# Fitting a minibinder to a Bacillota amidase domain-containing protein

Target sequence: MNILQDNLLLQMKKLNKAMLKAKDMENKSVVYFRKEVLEEAVVTLTEDPMASLVLFGVKNTVQIGPALVQRLKGIKGFLFHTVDKMSERGRAIDVDLINPLTGRVMTGSSSGSCVNILRGINDIAIGTDGGGSVLAPAMSTGLFSIMGKGLGLKGSHPRISTDNINFIPGIGVISHDYDLCKKAIGALSNMKEIGCSDIQNRKARVAVPKEGSVRLPNGKDMRRQLDKVVNEISGFVEIVEKDFKHIEDRHLAISTCEELFNEDIDMIITLEGPIDVYGTGDSVLGLFGQTGRDIQNNSGKYLLKVANMIDGTAITIPSDELGMGILIVGKKGVESGKLAIALGDRIRTLFPKPDLFERYFIEGYKEKDLGFWGWKGEDL

Starting binder, 65 residues: MSPLVRFYAALSRASLDGELTEEEVLAGMEKFGRRNIRELPDDDDSEDEEFARKILDYYIEEFVR

Predicted complex (target, then binder):
């Protein structure tokens, strides 16, 4: 009895805080805030007092149809909370939002979704990815993501990128909790065995960059930043080092990925970022002379820009540096997607989040010390 | 369980409507609801929303004001 009452208290306190924050963020990162979640929570907790509530947001795009939202609502404890702001059409940044983690421009276009998770409004969000619009904002905010284009998760409408690439957006999810990402992808794709390890049955060939082939915006070598990952997985995959020169260019990155997958490579792993710390990948800025081009070219975005365009499944895992993460790219197909997700399960344990990230962002810790105002009521 | 959850929802609705501060909602959830819900009338014929409002009004009158 007391355990049930403890859970009811925990869940309803969480919901109340999230709803107040969503109301405060209306016309900012929240487009629409659904008050119906309150009654839906009551029904859920009345039927199962031990349920855990999971609040989710939906990116403000026609690419996400009602059927996908209903699949998420079908998961026990999942409540549709907000419609999340997206960046302006065709922009790689959100000109109206600041990244709460970095204090810099918020990368997009799933920008409101990430802000709402970091502010404790939602636990998970569904978004769309053409050229990194799930993967990049998740990485820049220290969140996990799974983009499931390779699992058949796609938007409703074809698009053309600013550099003339035809694509259909992939559907992805973003969360502070990788297990929530897996559960959501499983429901969205009607798959029951997400995370099942085919790794043990055959040795997958995993391409990583050769040392010296990619220099990150912070001056570090991409291969050297993968040492922990390679050490963790080399016992059960075959690591193949390949030349990744010029993968900052989207057309060459697409060619590189396609060539690797034609050479019996099963998976590609990179470390990317820092996202939008030393520059942004916004093409509008690139029109403004050498300074604008330098900013555009130092975005920290590489293969995350192309995972959807090659019809792959892709995953971001936050690393231990600001705005940086591990990117896992699979090819088209359910088995490749399952393998990518299983590798993400293995790799995510290498990079524990700082205690202050959990406290100040996900839990929404509020200082109780009022400072000088704590003297109110004194003779002043 | 249903009366307790309904009371928590009534507190949350009052917070959204500006009737209670966040601190008053928290006190209602943490201190009042768990200790006092069993002392309120058990009325099987009451609508859940009406019953939750009665509990909320009692909390406000006895512990907020």
């Amino acid at each position: 009895m007391n355990i049930l009452q403890d859970n009811l208290l925990l869940q309803m306190k969480k919901l109340n805080k999230a709803m107040l924050k969503a109301k405060d963020m209306e016309n900012k990162s929240v487009v629409y805030f659904r008050k119906e979640v309150l009654e839906e929570a009551v029904v859920t907790l009345t039927e199962d007092p031990m349920a855990s509530l999971v609040l989710f947001g939906v990116k403000n795009t026609v690419q996400i149809g009602p059927a996908l939202v209903q699949r998420l609502k079908g998961i026990k404890g999942f409540l549709f909370h907000t419609v999340d702001k997206m960046s302006e059409r065709g922009r790689a940044i959100d000109v109206d939002l600041i990244n709460p983690l970095t204090g810099r421009v918020m990368t997009g276009s799933s920008s409101g979704s990430c802000v709402n998770i970091l502010r404790g409004i939602n636990d998970i969000a569904i978004g769309t990815d053409g050229g990194g619009s799930v993967l990049a904002p998740a990485m820049s905010t220290g969140l996990f993501s799974i983009m499931g284009k390779g699992l058949g998760l796609k938007g409703s409408h074809p698009r053309i990128s600013t550099d003339n690439i035809n694509f259909i957006p992939g559907i992805g999810v973003i969360s502070h909790d990788y297990d929530l990402c897996k559960k959501a992808i499983g429901a969205l794709s009607n798959m029951k065995e997400i995370g099942c390890s085919d790794i043990q049955n055959r040795k997958a060939r995993v391409a990583v960059p050769k040392e010296g082939s990619v220099r990150l915006p912070n001056g570090k070598d991409m291969r050297r930043q993968l040492d922990k990952v390679v050490n963790e997985i080399s016992g059960f995959v075959e690591i193949v080092e390949k030349d990744f020169k010029h993968i900052e260019d989207r057309h060459l990155a697409i060619s590189t990925c396609e060539e690797l997958f034609n050479e019996d490579i099963d998976m590609i792993i990179t470390l990317e970022g820092p996202i939008d710390v030393y520059g942004t990948g916004d093409s509008v800025l690139g029109l403004f002379g050498q300074t604008g081009r330098d900013i555009q070219n130092n975005s920290g975005k590489y293969l995350l820009k192309v995972a959807n365009m090659i019809d792959g499944t892709a995953i971001t895992i936050p690393s231990d540096e600001l705005g940086m993460g591990i990117l896992i790219v699979g090819k088209k197909g359910v088995e490749s997607g399952k393998l990518a997700i299983a590798l993400g399960d293995r790799i995510r344990t290498l990079f524990p989040k700082p205690d202050l990230f959990e406290r100040y962002f996900i839990e929404g810790y509020k200082e109780k010390d009022l400072g000088f105002w704590g003297w109110k009521g004194e003779d002043l | 369980m249903s009366p307790l959850v309904r009371f928590y929802a009534a507190l949350s609705r009052a917070s959204l409507d500006g009737e209670l501060t966040e601190e008053e909602v928290l006190a209602g959830m943490e201190k009042f609801g768990r200790r006092n819900i069993r002392e309120l009338p058990d009325d099987d014929d009451s609508e859940d929303e009406e019953f939750a409002r009665k509990i909320l009004d009692y909390y406000i009158e006895e512990f907020v004001r």

The site lies near the N-terminus of the target, an amidase domain-containing protein from Bacillota, and is mostly helical. It offers hydrophobic side chains such as L8, M12, L38, V42 and L45, interspersed with polar and charged ones such as D6, K13, N16 and E39. The binder meets it with its first two helices and a nearby loop.

All structures and outcomes here are computed predictions, with no experimental check behind them. Each candidate is made from the incumbent, the best design so far, and compared with it. Changes always refer to binder positions.

## The loops and the face of the first helix

What happens with E to R at position 19 and R to Q at position 35? Both are loop residues without lasting contact with the target. Predicted binding is stronger, and this candidate becomes the incumbent. Neither new side chain settles against the target, so the contacts do not explain the gain.

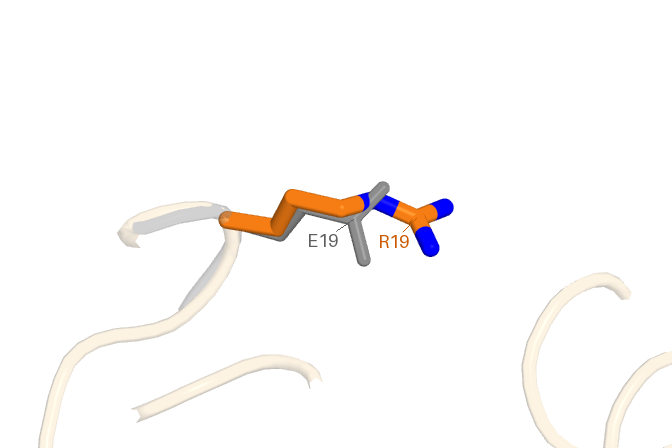
E to R at position 19, with no target residue near enough to draw; in the close-ups, old side chains are gray, new ones orange and target residues blue. Throughout, dashed lines are the polar contacts of just the one model drawn; the text counts only contacts that most of the models share.

How does the design respond to A to V at position 9 and E to K at position 22? Binder A9, in the first helix, rests on target L38, while E22, in the second, lies against target L20. The predicted effect is negative, so the incumbent stays. Both contacts survive, and binder S15 even gains a hydrogen bond to target N16 and a contact with L20. Nothing here clearly accounts for the loss, though valine's branched side chain is generally less suited to a helix than alanine's methyl group.

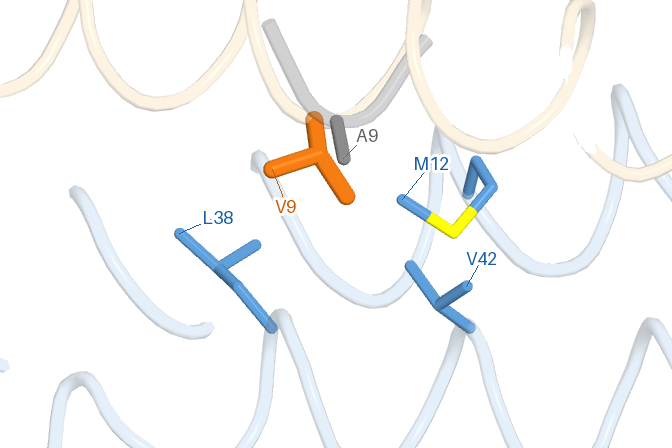
A to V at position 9, with target M12, L38 and V42.

What comes of Y to M at position 8, A to L at position 10, R to E at position 13 and I to F at position 55? In the first helix, Y8 covers target L8, L9 and M12, and R13 touches target L38 and forms a salt bridge with E39. Binder A10 and I55, the latter in the fourth helix, have no regular target partner. This candidate has stronger predicted binding, and all four changes carry forward.

The new M8 keeps target L9 and M12, whereas E13 only grazes L38 and has no salt bridge. Binder L10 and F55 stay off the interface, and binder M1 loses target P49. Meanwhile, binder S15 hydrogen-bonds to target N16, L16 reaches target L20, and D17 pairs with target K35. A flexible methionine may let the helix seat its far end better, but no single change can take the credit.

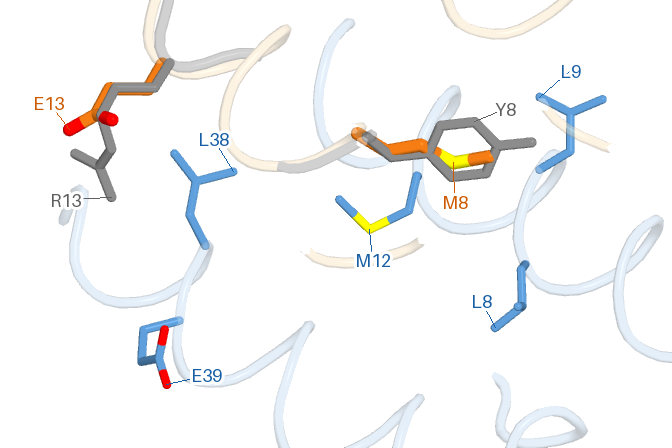
Y to M at position 8 and R to E at position 13, with target L8, L9, M12, L38 and E39.

What about S to Q at position 2, A to F at position 9, D to W at position 17 and E to D at position 22? Binder S2 brushes target T46, and A9 lightly touches target M12, L38 and V42. Binder D17 holds the salt bridge to target K35, and E22 rests on target L20. Predicted binding is much weaker, and the incumbent stands. The candidate cannot be placed reliably, so its contacts are unknown. A phenyl ring may be too bulky for position 9, and tryptophan cannot supply aspartate's charge.

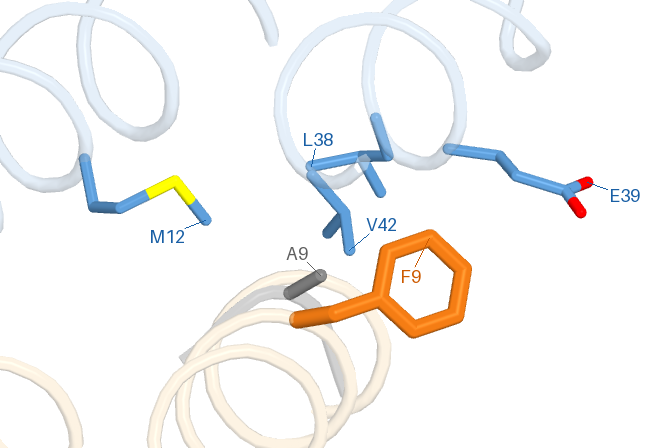
A to F at position 9, with target M12, L38, E39 and V42.

How does A to V at position 9 fare alongside V to A at position 25? Binder A9 makes the light contacts just described, and V25, in the second helix, skims target N16. The predicted effect is strongly negative, and neither change is kept.

Binder V9 presses on target V42, A25 still skims N16, and M29 gains a contact with N16. However, binder V5 loses target L45, and the bridge from D17 to target K35 disappears. Losses toward both ends of the first helix suggest that extra bulk in its middle shifts it. That fits the other candidates with a larger residue 9, although each has accompanying changes.

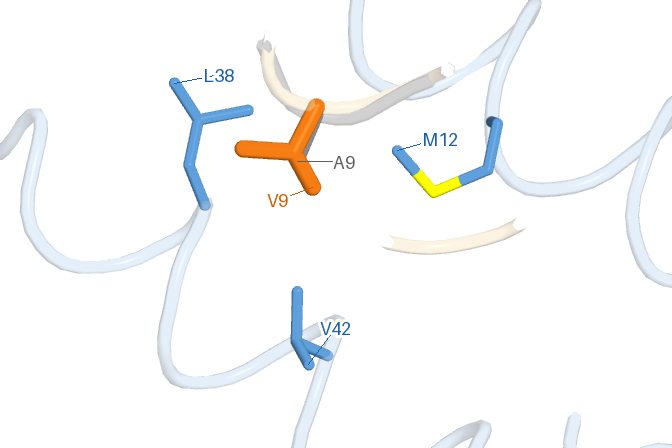
A to V at position 9, with target M12, L38 and V42.

## The polar contacts and their neighbors

What follows from S to P at position 15 and D to E at position 17? Near the end of the first helix, S15 hydrogen-bonds to target N16 and touches L20, while D17 pairs with target K35. The incumbent remains, because predicted binding is far weaker. No dependable arrangement of the complex emerges. Proline lacks both the serine hydroxyl and a backbone NH, so it could remove the hydrogen bond and distort the helix. Glutamate preserves the charge but may be the wrong length.

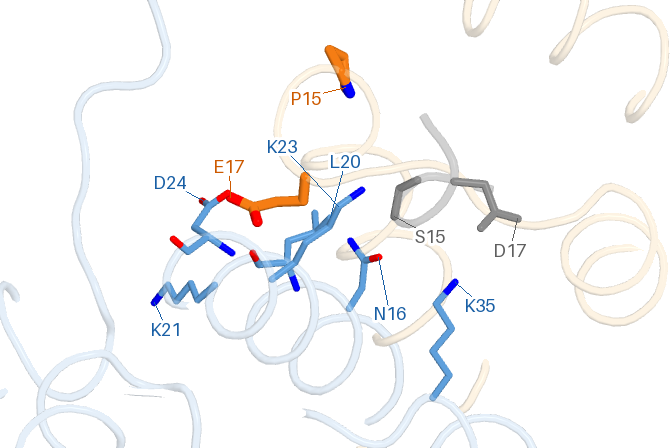
S to P at position 15 and D to E at position 17, laid onto the incumbent's pose, with target N16, L20, K21, K23, D24 and K35.

What is the effect of R to Y at position 6, S to G at position 12, E to A at position 13 and D to S at position 17? All lie in the first helix. Binder R6 bridges to target E39 and leans on V42; S12 hydrogen-bonds to target N16 and touches L38. Binder E13 grazes target L38, and D17 pairs with target K35. The predicted effect is large and negative, leaving the incumbent in place.

Binder Y6 retains target V42 without the salt bridge, G12 and A13 make only faint contacts, and S17 has no stable partner. Losing the charge pairs and the hydrogen bond together is a plausible cause, and glycine may also loosen the helix.

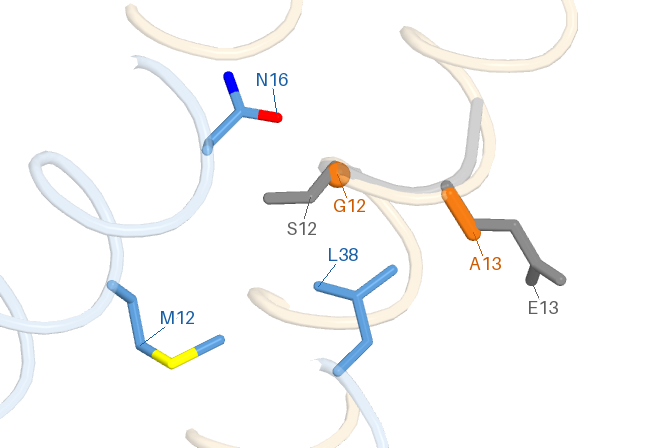
S to G at position 12 and E to A at position 13, with target M12, N16 and L38.

Where do V to A at position 5, A to R at position 9, M to E at position 29 and E to Q at position 30 lead? Binder V5 nestles among target L8, V42 and L45, and A9 sits lightly by target M12, L38 and V42. In the second helix, M29 lies on target M12 and K13, and E30 forms a salt bridge with K13. Predicted binding is much weaker, and the candidate is dropped. Its position on the target is uncertain. Probable costs include underfilling the hydrophobic patch, putting charges against nonpolar surfaces and removing the partner charge for target K13.

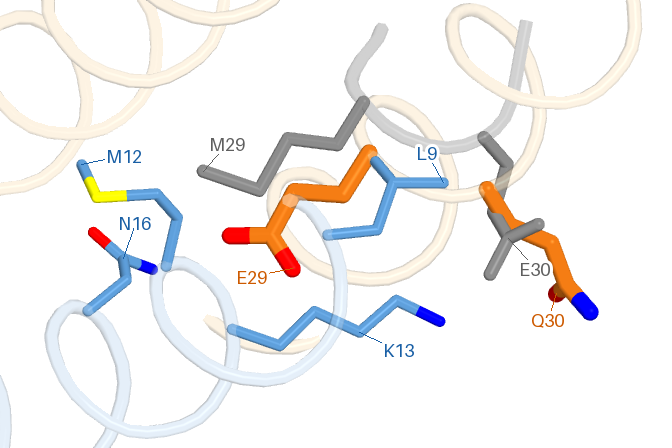
M to E at position 29 and E to Q at position 30, with target L9, M12, K13 and N16.

What results from S to E at position 2, S to L at position 12, M to A at position 29 and R to I at position 34? Binder S2 brushes target T46, S12 hydrogen-bonds to target N16 and touches L38, and M29 covers target M12 and K13. From the loop, R34 makes a salt bridge with target D6. Together the changes have a strongly negative predicted effect and are discarded.

Binder E2 sits more firmly on target T46, and M8 gains target L8. Binder L12 touches target N16 and L38 but cannot make serine's hydrogen bond, while A29 and I34 lose hold of the target. Other links also vanish: the S15 hydrogen bond, the E22 contact with target L20 and the E30 salt bridge. The added packing apparently cannot repay such widespread losses.

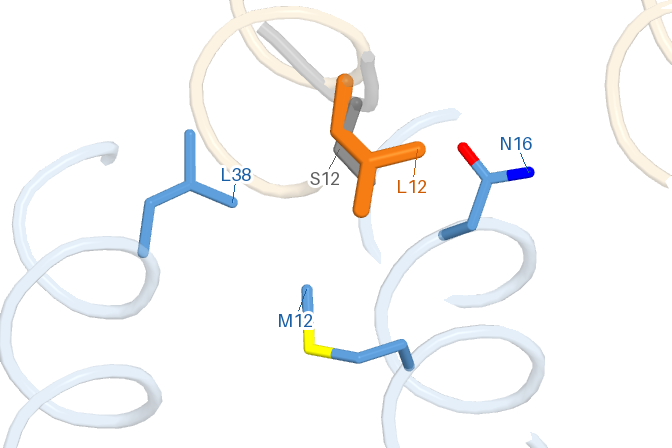
S to L at position 12, with target M12, N16 and L38.

What do E to Q at position 24 and E to D at position 47 do? These residues, in the second helix and a loop respectively, have no persistent target contacts. Predicted binding is essentially unchanged, and the incumbent is retained. The replacements also stay clear of the target, as might be expected for conservative changes outside the interface.

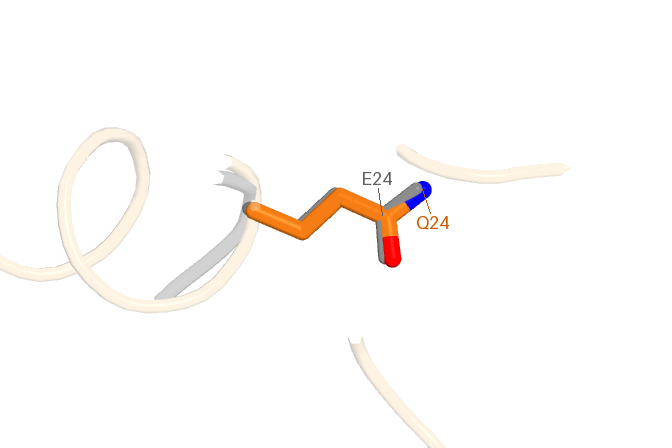
E to Q at position 24, with no target residue near enough to draw.

## The two ends of the first helix

What happens with L to A at position 16, E to Q at position 30, R to A at position 34 and Q to L at position 35? Binder L16 fits among target M19, L20, F33 and K35, with a backbone hydrogen bond to K23. Binder E30 and R34 bridge to target K13 and D6 respectively, and Q35 just reaches target Q5. Predicted binding is far weaker, so nothing carries forward. The candidate has no trustworthy placement. Alanine probably leaves the leucine's pocket largely empty, and the charges needed for both bridges are gone.

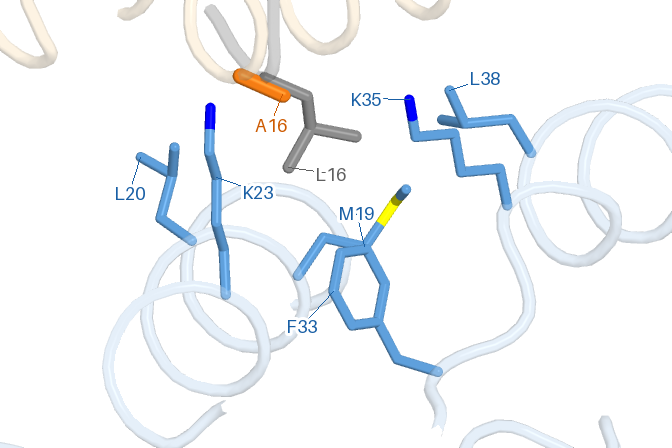
L to A at position 16, with target M19, L20, K23, F33, K35 and L38.

How about L to V at position 16 with E to W at position 30? Binder L16 occupies that pocket by target M19 and F33, and E30 pairs with target K13. The predicted effect is negative, and the incumbent holds.

Binder V16 keeps target M19, F33 and the backbone bond to K23 but no longer reaches L20 or K35. Binder W30 trades the salt bridge for contact with target L9, and binder E23 picks up target K368. Valine appears to fill the pocket only partly, although the lost bridge could equally explain the decline.

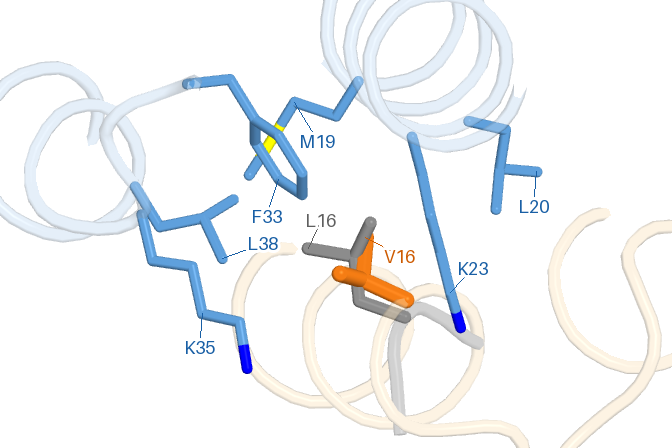
L to V at position 16, with target M19, L20, K23, F33, K35 and L38.

What comes of V to I at position 5, E to Q at position 24, Q to M at position 35 and P to L at position 41? Binder V5 contacts target L8, V42 and L45, and Q35 grazes target Q5. Neither E24 nor P41, in the third helix, has a lasting target contact. Predicted binding is stronger, making this candidate the incumbent.

Binder I5 keeps valine's partners, M35 still grazes target Q5, and Q24 and L41 stay off the interface. Binder R34 gains a contact with Q5. Isoleucine may fill the patch better while preserving valine's branching next to the backbone. Leucine at position 41 could also steady its helix, and these contributions cannot be separated.

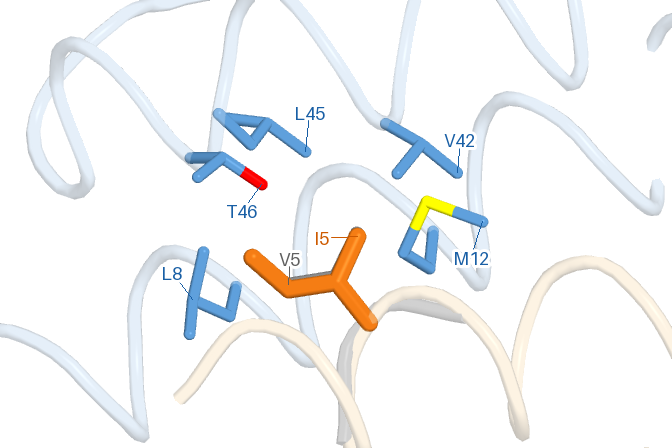
V to I at position 5, with target L8, M12, V42, L45 and T46.

How does the binder take I to M at position 5, R to L at position 6, L to E at position 16 and E to Y at position 22? Binder I5 sits on target L8, V42 and L45, and R6 bridges to target E39 while touching V42. Binder L16 is surrounded by target M19, L20, K23, F33 and K35, and E22 lies against L20. The predicted effect is sharply negative, and the changes are set aside. The binder's location is too uncertain to assign contacts. Glutamate likely suits the largely hydrophobic pocket poorly despite the nearby lysines, and leucine cannot pair with target E39.

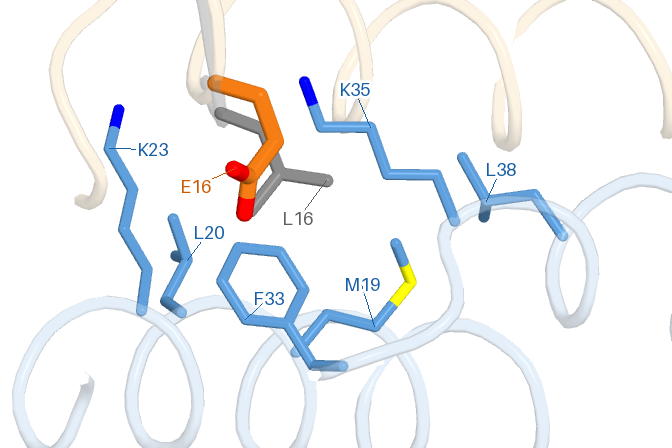
L to E at position 16, with target M19, L20, K23, F33, K35 and L38.

What follows from I to L at position 5 and S to F at position 12? Binder I5 touches target L8, V42 and L45, while S12 hydrogen-bonds to target N16 and rests on L38. This pair gives much weaker predicted binding, so the incumbent stays.

Binder L5 exchanges target V42 for M12. Binder F12 spreads across target M12, L15, N16 and L38 without the hydrogen bond. Although binder M29 gains target L9, L16 loses target L20, L26 loses K13, and R34 loses Q5. The ring may wedge the surfaces apart. Glycine and leucine at position 12 also appear in much weaker predictions, suggesting that serine's hydroxyl matters as well as its size.

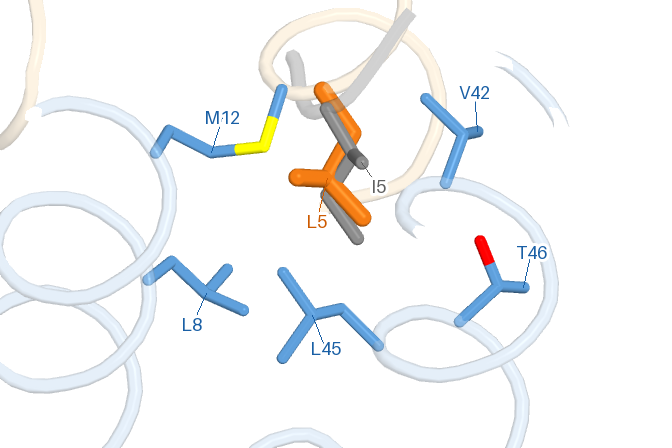
I to L at position 5, with target L8, M12, V42, L45 and T46.

## What the target favors

The best design overall is the incumbent, with far stronger predicted binding than the start and a confidently modelled interface. It differs from the start in carrying I5, M8, L10, E13, R19, Q24, M35, L41 and F55.

Final binder sequence: MSPLIRFMALLSEASLDGRLTEEQVLAGMEKFGRMNIRELLDDDDSEDEEFARKFLDYYIEEFVR

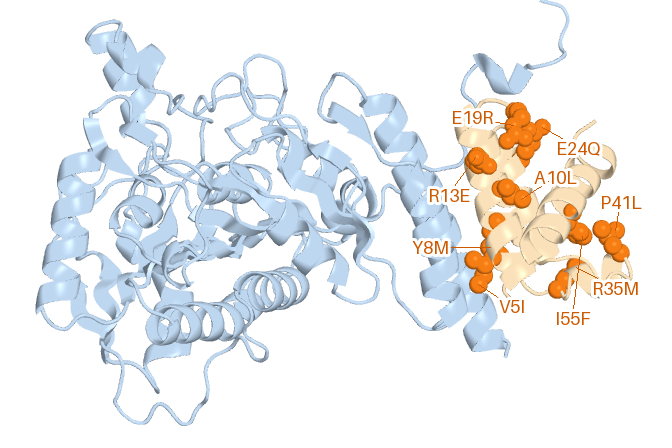
The final complex, with the target pale blue, the binder pale orange and side chains that differ from the start as orange spheres.

The predictions favor hydrophobic anchors at both ends of the binder's first helix: isoleucine at position 5 against target L8, V42 and L45, and leucine at position 16 beside target M19, L20 and F33. Methionines at binder positions 8 and 29 cover target M12 and its neighbors. Between the anchors, small residues seem to fit best: alanine at position 9, and serines at positions 12 and 15 to hydrogen-bond with target N16.

Around this core, the favored design matches charges, pairing binder R6 with target E39, D17 with K35, E30 with K13 and R34 with D6. Not every bridge appears necessary, since the one from binder R13 is lost in a candidate with stronger predicted binding.

Because changes always come in groups, these preferences remain inferences. The predictions argue against bulk at binder positions 9 and 12, proline at 15, a smaller or charged residue at 16, and giving up the surrounding polar contacts for extra hydrophobic packing.